Student: The target is a tail assembly chaperone, with this sequence: MAQKQFKTWDQYKAEAAHEPFELPVSEDETIVIEAPTGASLIQWARAYRSGDIEAMLVTLCGEHWQRIEELLAGAGHEAMQNLVTDMMIFFDLAEDVVLVGPGGGKVTEKDPRKIRIMLKQGYRPEGEASSRT

The starting binder is a nanobody: EVQLVESGGGLVQPGGSLRLSCAASGFTFMFTIVGWFRQAPGQEREFVALIEIGSGDTDYEDSAKGRFTISRDNAKNTVYLQMNSLKPEDTGVYFCAAIKLGFPGSKNLDYWGQGTQVTVSS

Where does it sit?

Tutor: Across several helices and neighbouring loops. All structures and binding outcomes here are computed predictions, with no assay behind them. Numbering is sequential along each chain, without an antibody scheme. Each step mutates the parent, the best binder so far.

Student: Binder D59 forms salt bridges with target R116 and K120. Does D59Q cost us any binding?

Tutor: Yes, predicted binding drops, and no reliable pose emerges. Glutamine may suit this spot poorly, though the lost charge need not be the cause.

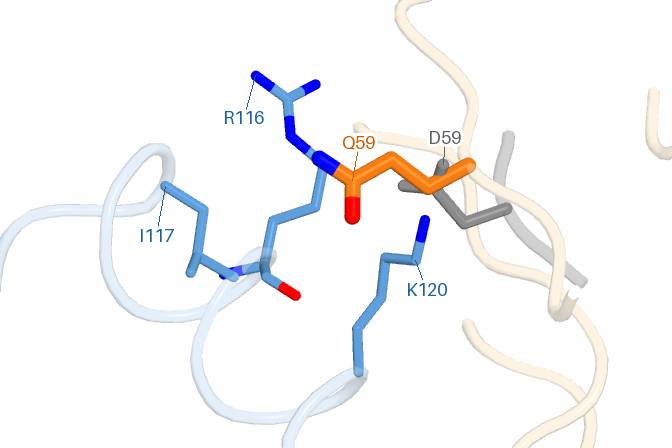
D59Q beside target R116 and K120, with the old side chain gray, the new one orange and target residues blue. Only one of the repeated predictions is pictured each time, with dashes for its possible hydrogen bonds; the description keeps to bonds found in a majority of the models.

Student: Binder F31 rests against target Y48, I53 and M56, and binder L101 contacts target Y48 and P112. What affinity change is expected for F31E with L101R?

Tutor: A decrease, with no dependable pose. Charges probably suit these largely nonpolar surroundings badly, but neither mutation can be singled out.

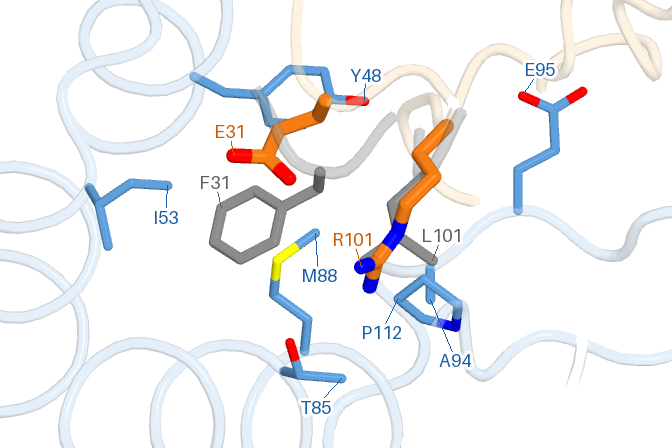
F31E and L101R near target Y48, I53 and P112.

Student: Binder K107 grazes target E95, and binder D110 lies against target P125. Tell me plainly whether K107S with D110A helps or harms.

Tutor: It helps greatly in the prediction, and becomes the parent. S107 makes no lasting contact, A110 forms a backbone hydrogen bond with target E128, and binder L109 gains target E95 and V97. Smaller, uncharged side chains may let the binder's CDR3 loop settle closer, though the credit belongs to the pair.

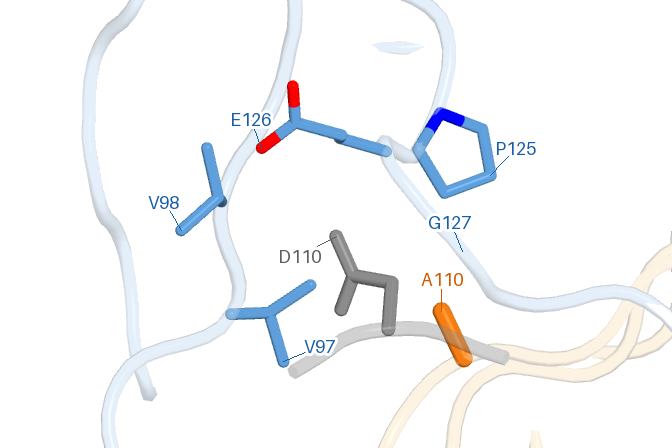
D110A near target V97, P125 and E126.

Student: Binder L50 touches target R116 and L119, while binder I99 nestles among target V97, I115, L119 and P125. Would L50D with I99K be preferred over the parent?

Tutor: No, the parent is predicted to bind far better. The variant cannot be placed reliably, plausibly because burying charges in a hydrophobic patch is costly.

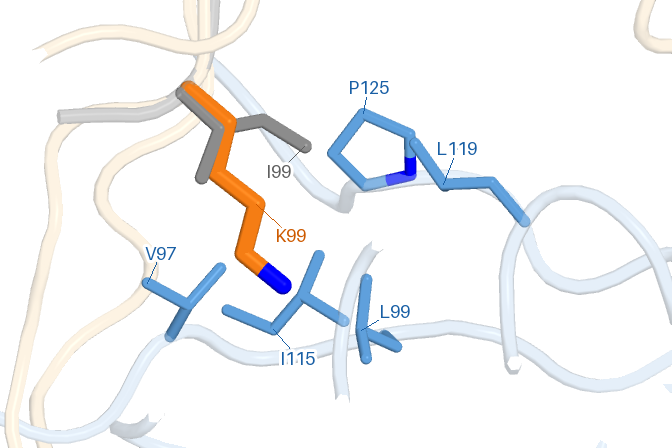
I99K laid onto the parent's pose, among target V97, I115, L119 and P125.

Student: Binder M30 touches target G51 and I53, and binder E52 pairs with target R116. Are M30N and E52D likely to reinforce the interaction?

Tutor: No, it is likely left as is, so the parent stays. N30 keeps target G51, while the shorter aspartate only brushes target Q81 and R116. Neither original side chain seems essential.

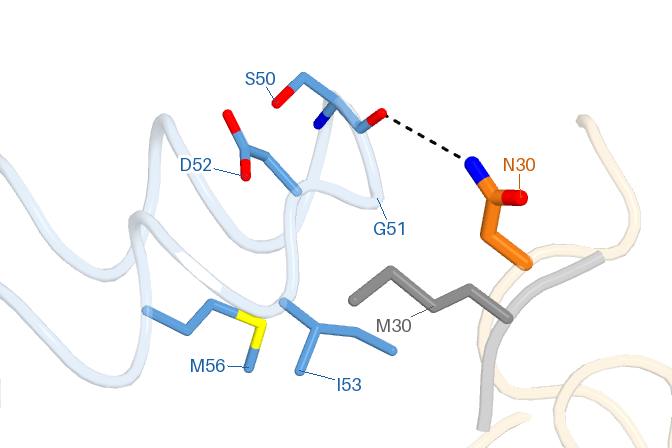
M30N near target G51 and I53.

Student: Binder I33 sits against target P112, I115 and R116. Will I33P let the binder engage more strongly?

Tutor: No, far less strongly in the model, which finds no convincing pose. Proline lacks a backbone NH and may distort the strand that presents this hydrophobic contact.

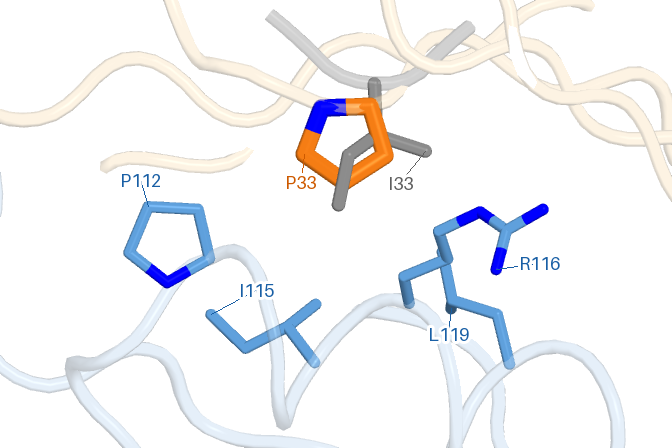
I33P beside target P112, I115 and R116.

Student: Binder E52 and D59 both pair with target R116, and D59 also with target K120. Does E52D with D59S cost us anything?

Tutor: No, predicted binding holds, and the parent stays. Binder D52 keeps the salt bridge, while S59 has no stable contact. The charge at 59 therefore looks dispensable here, leaving the glutamine result unexplained by contacts.

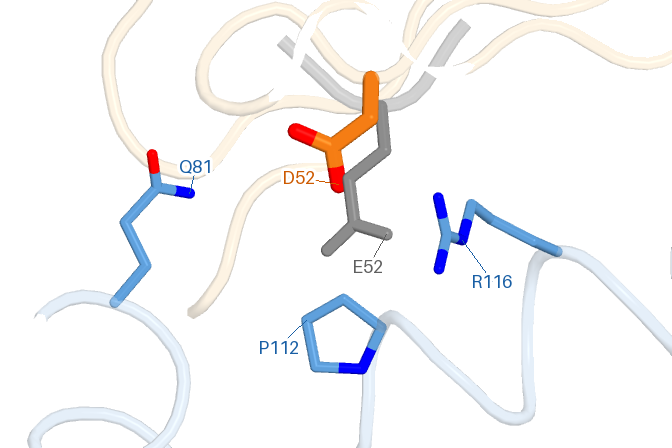
E52D near target Q81, P112 and R116.

Student: Binder G102 shares a backbone hydrogen bond with target E95, and binder P104 touches target L93. How is affinity expected to change with G102R and P104Y?

Tutor: A large decrease, with no trustworthy pose. The bulky replacements may crowd the site or disturb a turn that relies on glycine's flexibility.

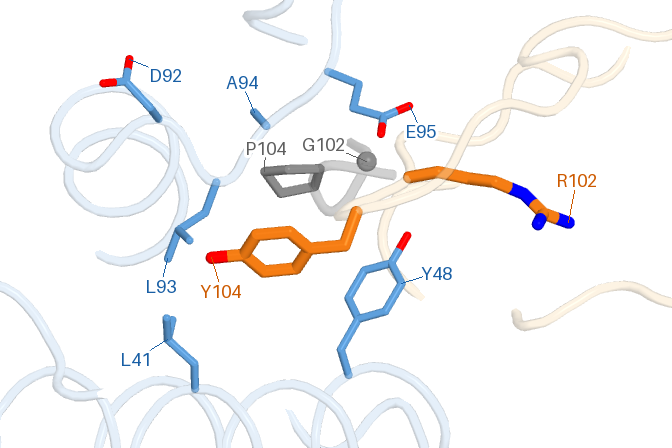
G102R and P104Y near target Y48, L93 and E95.

Student: Binder F103 lies against target W44, A45 and Y48. Does F103P help or harm?

Tutor: It helps predicted binding and is carried forward. P103 keeps target W44 and Y48, binder M30 gains target Y48 and M56, and binder L101 reaches target P112. Proline may stiffen the loop while still fitting against the aromatic rings.

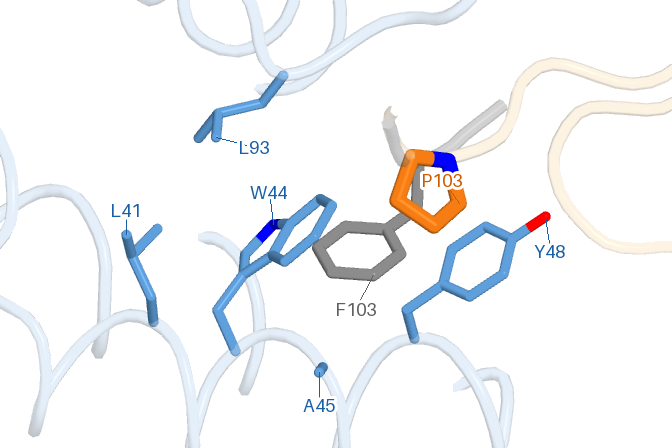
F103P beside target W44, A45 and Y48.

Student: Binder S106 only skims target E95, and binder A110 lightly meets target V97 and P125. Would S106H with A110W be preferred?

Tutor: No, the parent's modelled binding is far better. H106 makes little contact. W110 presses into target V97, L99, L119 and P125, but the pose shifts and the binder's CDR1 contacts rearrange. Its bulk may lever the binder out of position, although this step doesn't isolate it.

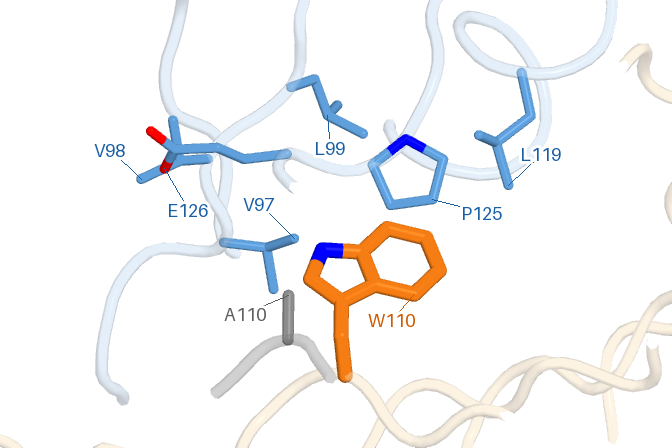
A110W among target V97, L99, L119 and P125.

Student: At that same lightly touching alanine, is A110F alone likely to reinforce the interaction?

Tutor: No, it is predicted to undermine it. F110 reaches target P125, but binder W112 loses its hold on target P125 and G127. A large residue here probably displaces that useful neighbour.

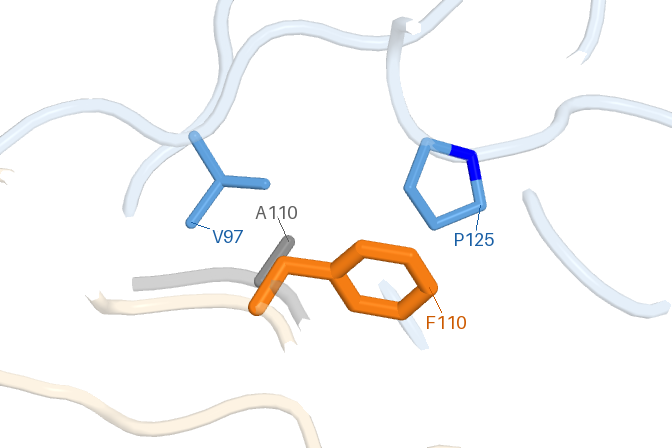
A110F near target V97 and P125.

Student: Binder L109 rests on target E95 and V97. Will L109Y make the binder engage more strongly?

Tutor: No, much less strongly, by prediction. Y109 keeps target E95 but loses V97, and binder M30 loses target Y48 and M56. Leucine's compact branch may fit where a long, flat ring cannot.

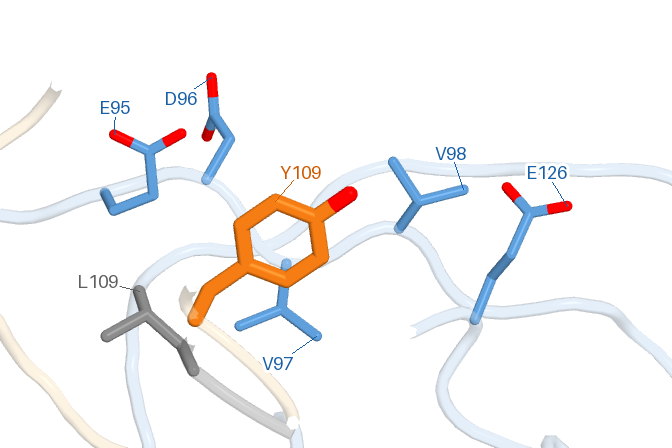
L109Y beside target E95 and V97.

Student: Binder F31 contacts target I53, M56, Q81 and V84, and binder P104 still touches target L93. Does F31I with P104K cost any binding?

Tutor: No, it gains predicted binding and becomes the parent. K104 forms a salt bridge with target D92 and hydrogen bonds to the backbone of D92 and L93, despite the like charge of target K110 nearby. I31 bonds through its backbone to target Q81, and binder F27 gains target Y48, R49 and G51 as binder M30 gives up contacts. Either the new charge pair or the rearranged CDR1 could be responsible.

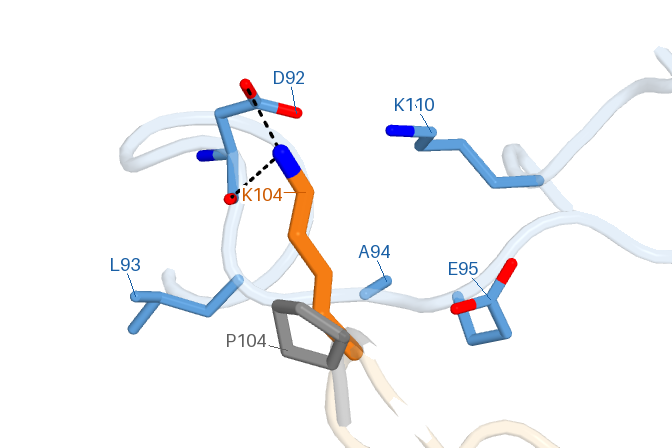
P104K near target D92, L93 and K110.

Student: Binder S55 scarcely reaches target N82 and R116. What is the expected affinity change for S55L?

Tutor: None to speak of, so the parent stays. L55 lies against target N82 and R113, but these polar partners probably offer leucine little reward.

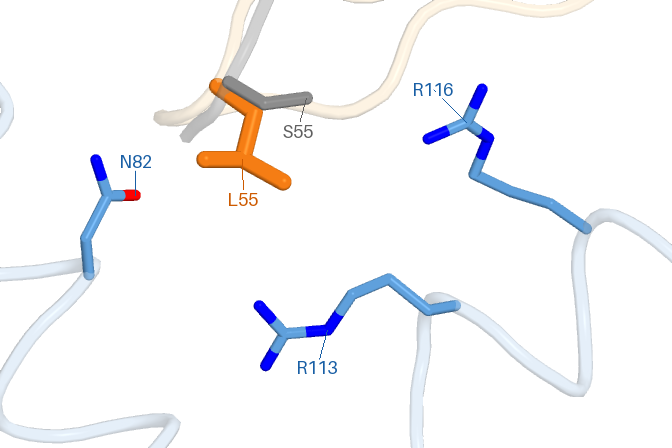
S55L near target N82, R113 and R116.

Student: Binder A97 just brushes target P125. Does A97F help or harm?

Tutor: Neither, really, in the prediction, and it isn't kept. F97 meets target L119 and P125, but binder L50 loses L119 and binder K104 loses a hydrogen bond to target D92. Gains and losses may cancel.

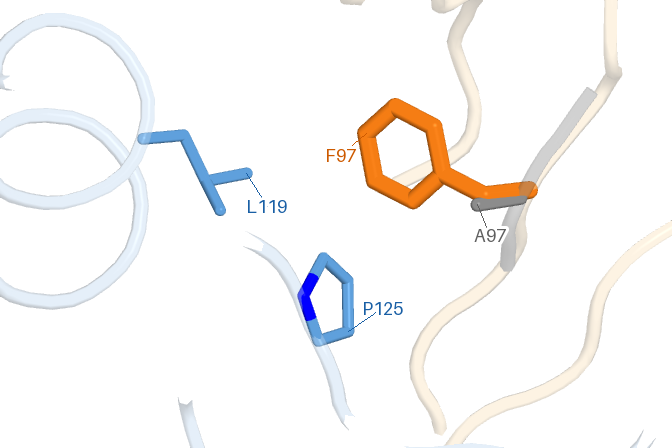
A97F beside target L119 and P125.

Student: Binder G102 bonds to the backbone of target E95, and binder S106 now rests against that residue. Would G102N with S106N be preferred?

Tutor: No, the parent is expected to bind better. N102 keeps the backbone bond and adds a hydrogen bond to target Y48, but N106 makes only glancing contact, and binder F27 and F29 lose some packing. The change in CDR3 may unsettle CDR1.

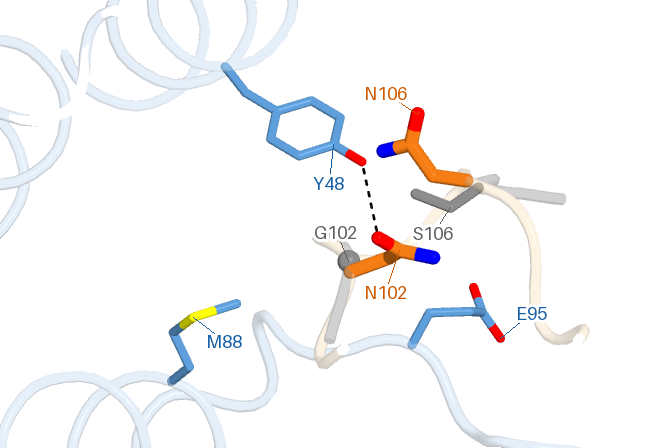
G102N and S106N near target Y48, M88 and E95.

Student: Which design is best overall?

Tutor: The one carrying F31I, F103P, P104K, K107S and D110A, predicted to bind far better than the start, with a confidently modelled interface: EVQLVESGGGLVQPGGSLRLSCAASGFTFMITIVGWFRQAPGQEREFVALIEIGSGDTDYEDSAKGRFTISRDNAKNTVYLQMNSLKPEDTGVYFCAAIKLGPKGSSNLAYWGQGTQVTVSS

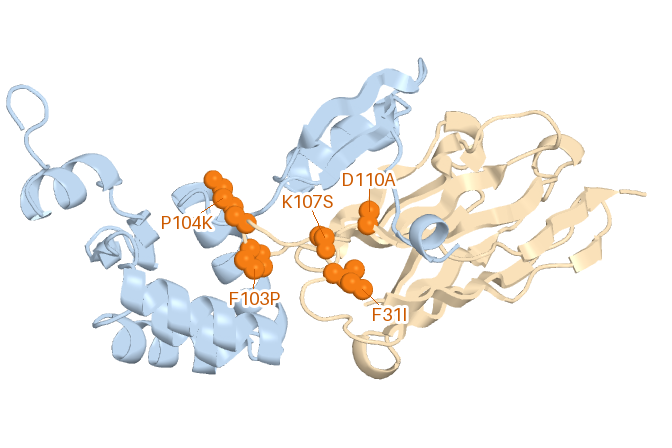
The final complex, with the target pale blue, the binder pale orange and side chains that differ from the start as orange spheres.

Student: So what does this target want from a binder?

Tutor: The predictions favor aliphatic side chains at binder 33, 50, 99 and 109, covering the target's V97, I115, L119 and P125 surface, and a small residue at binder 110, leaving room for binder W112. Acidic binder residues at 52, 57 and 59 face the target's basic R116 and K120, with some latitude at 52 and 59.

In CDR3 they favor L101, G102 and P103 beside the target's aromatic W44 and Y48, along with K104 facing target D92 when combined with binder I31, and binder S107 combined with A110. They argue against charges in the hydrophobic contacts, proline at 33, and aromatic bulk at 109 or 110, where a larger side chain can cost contacts elsewhere.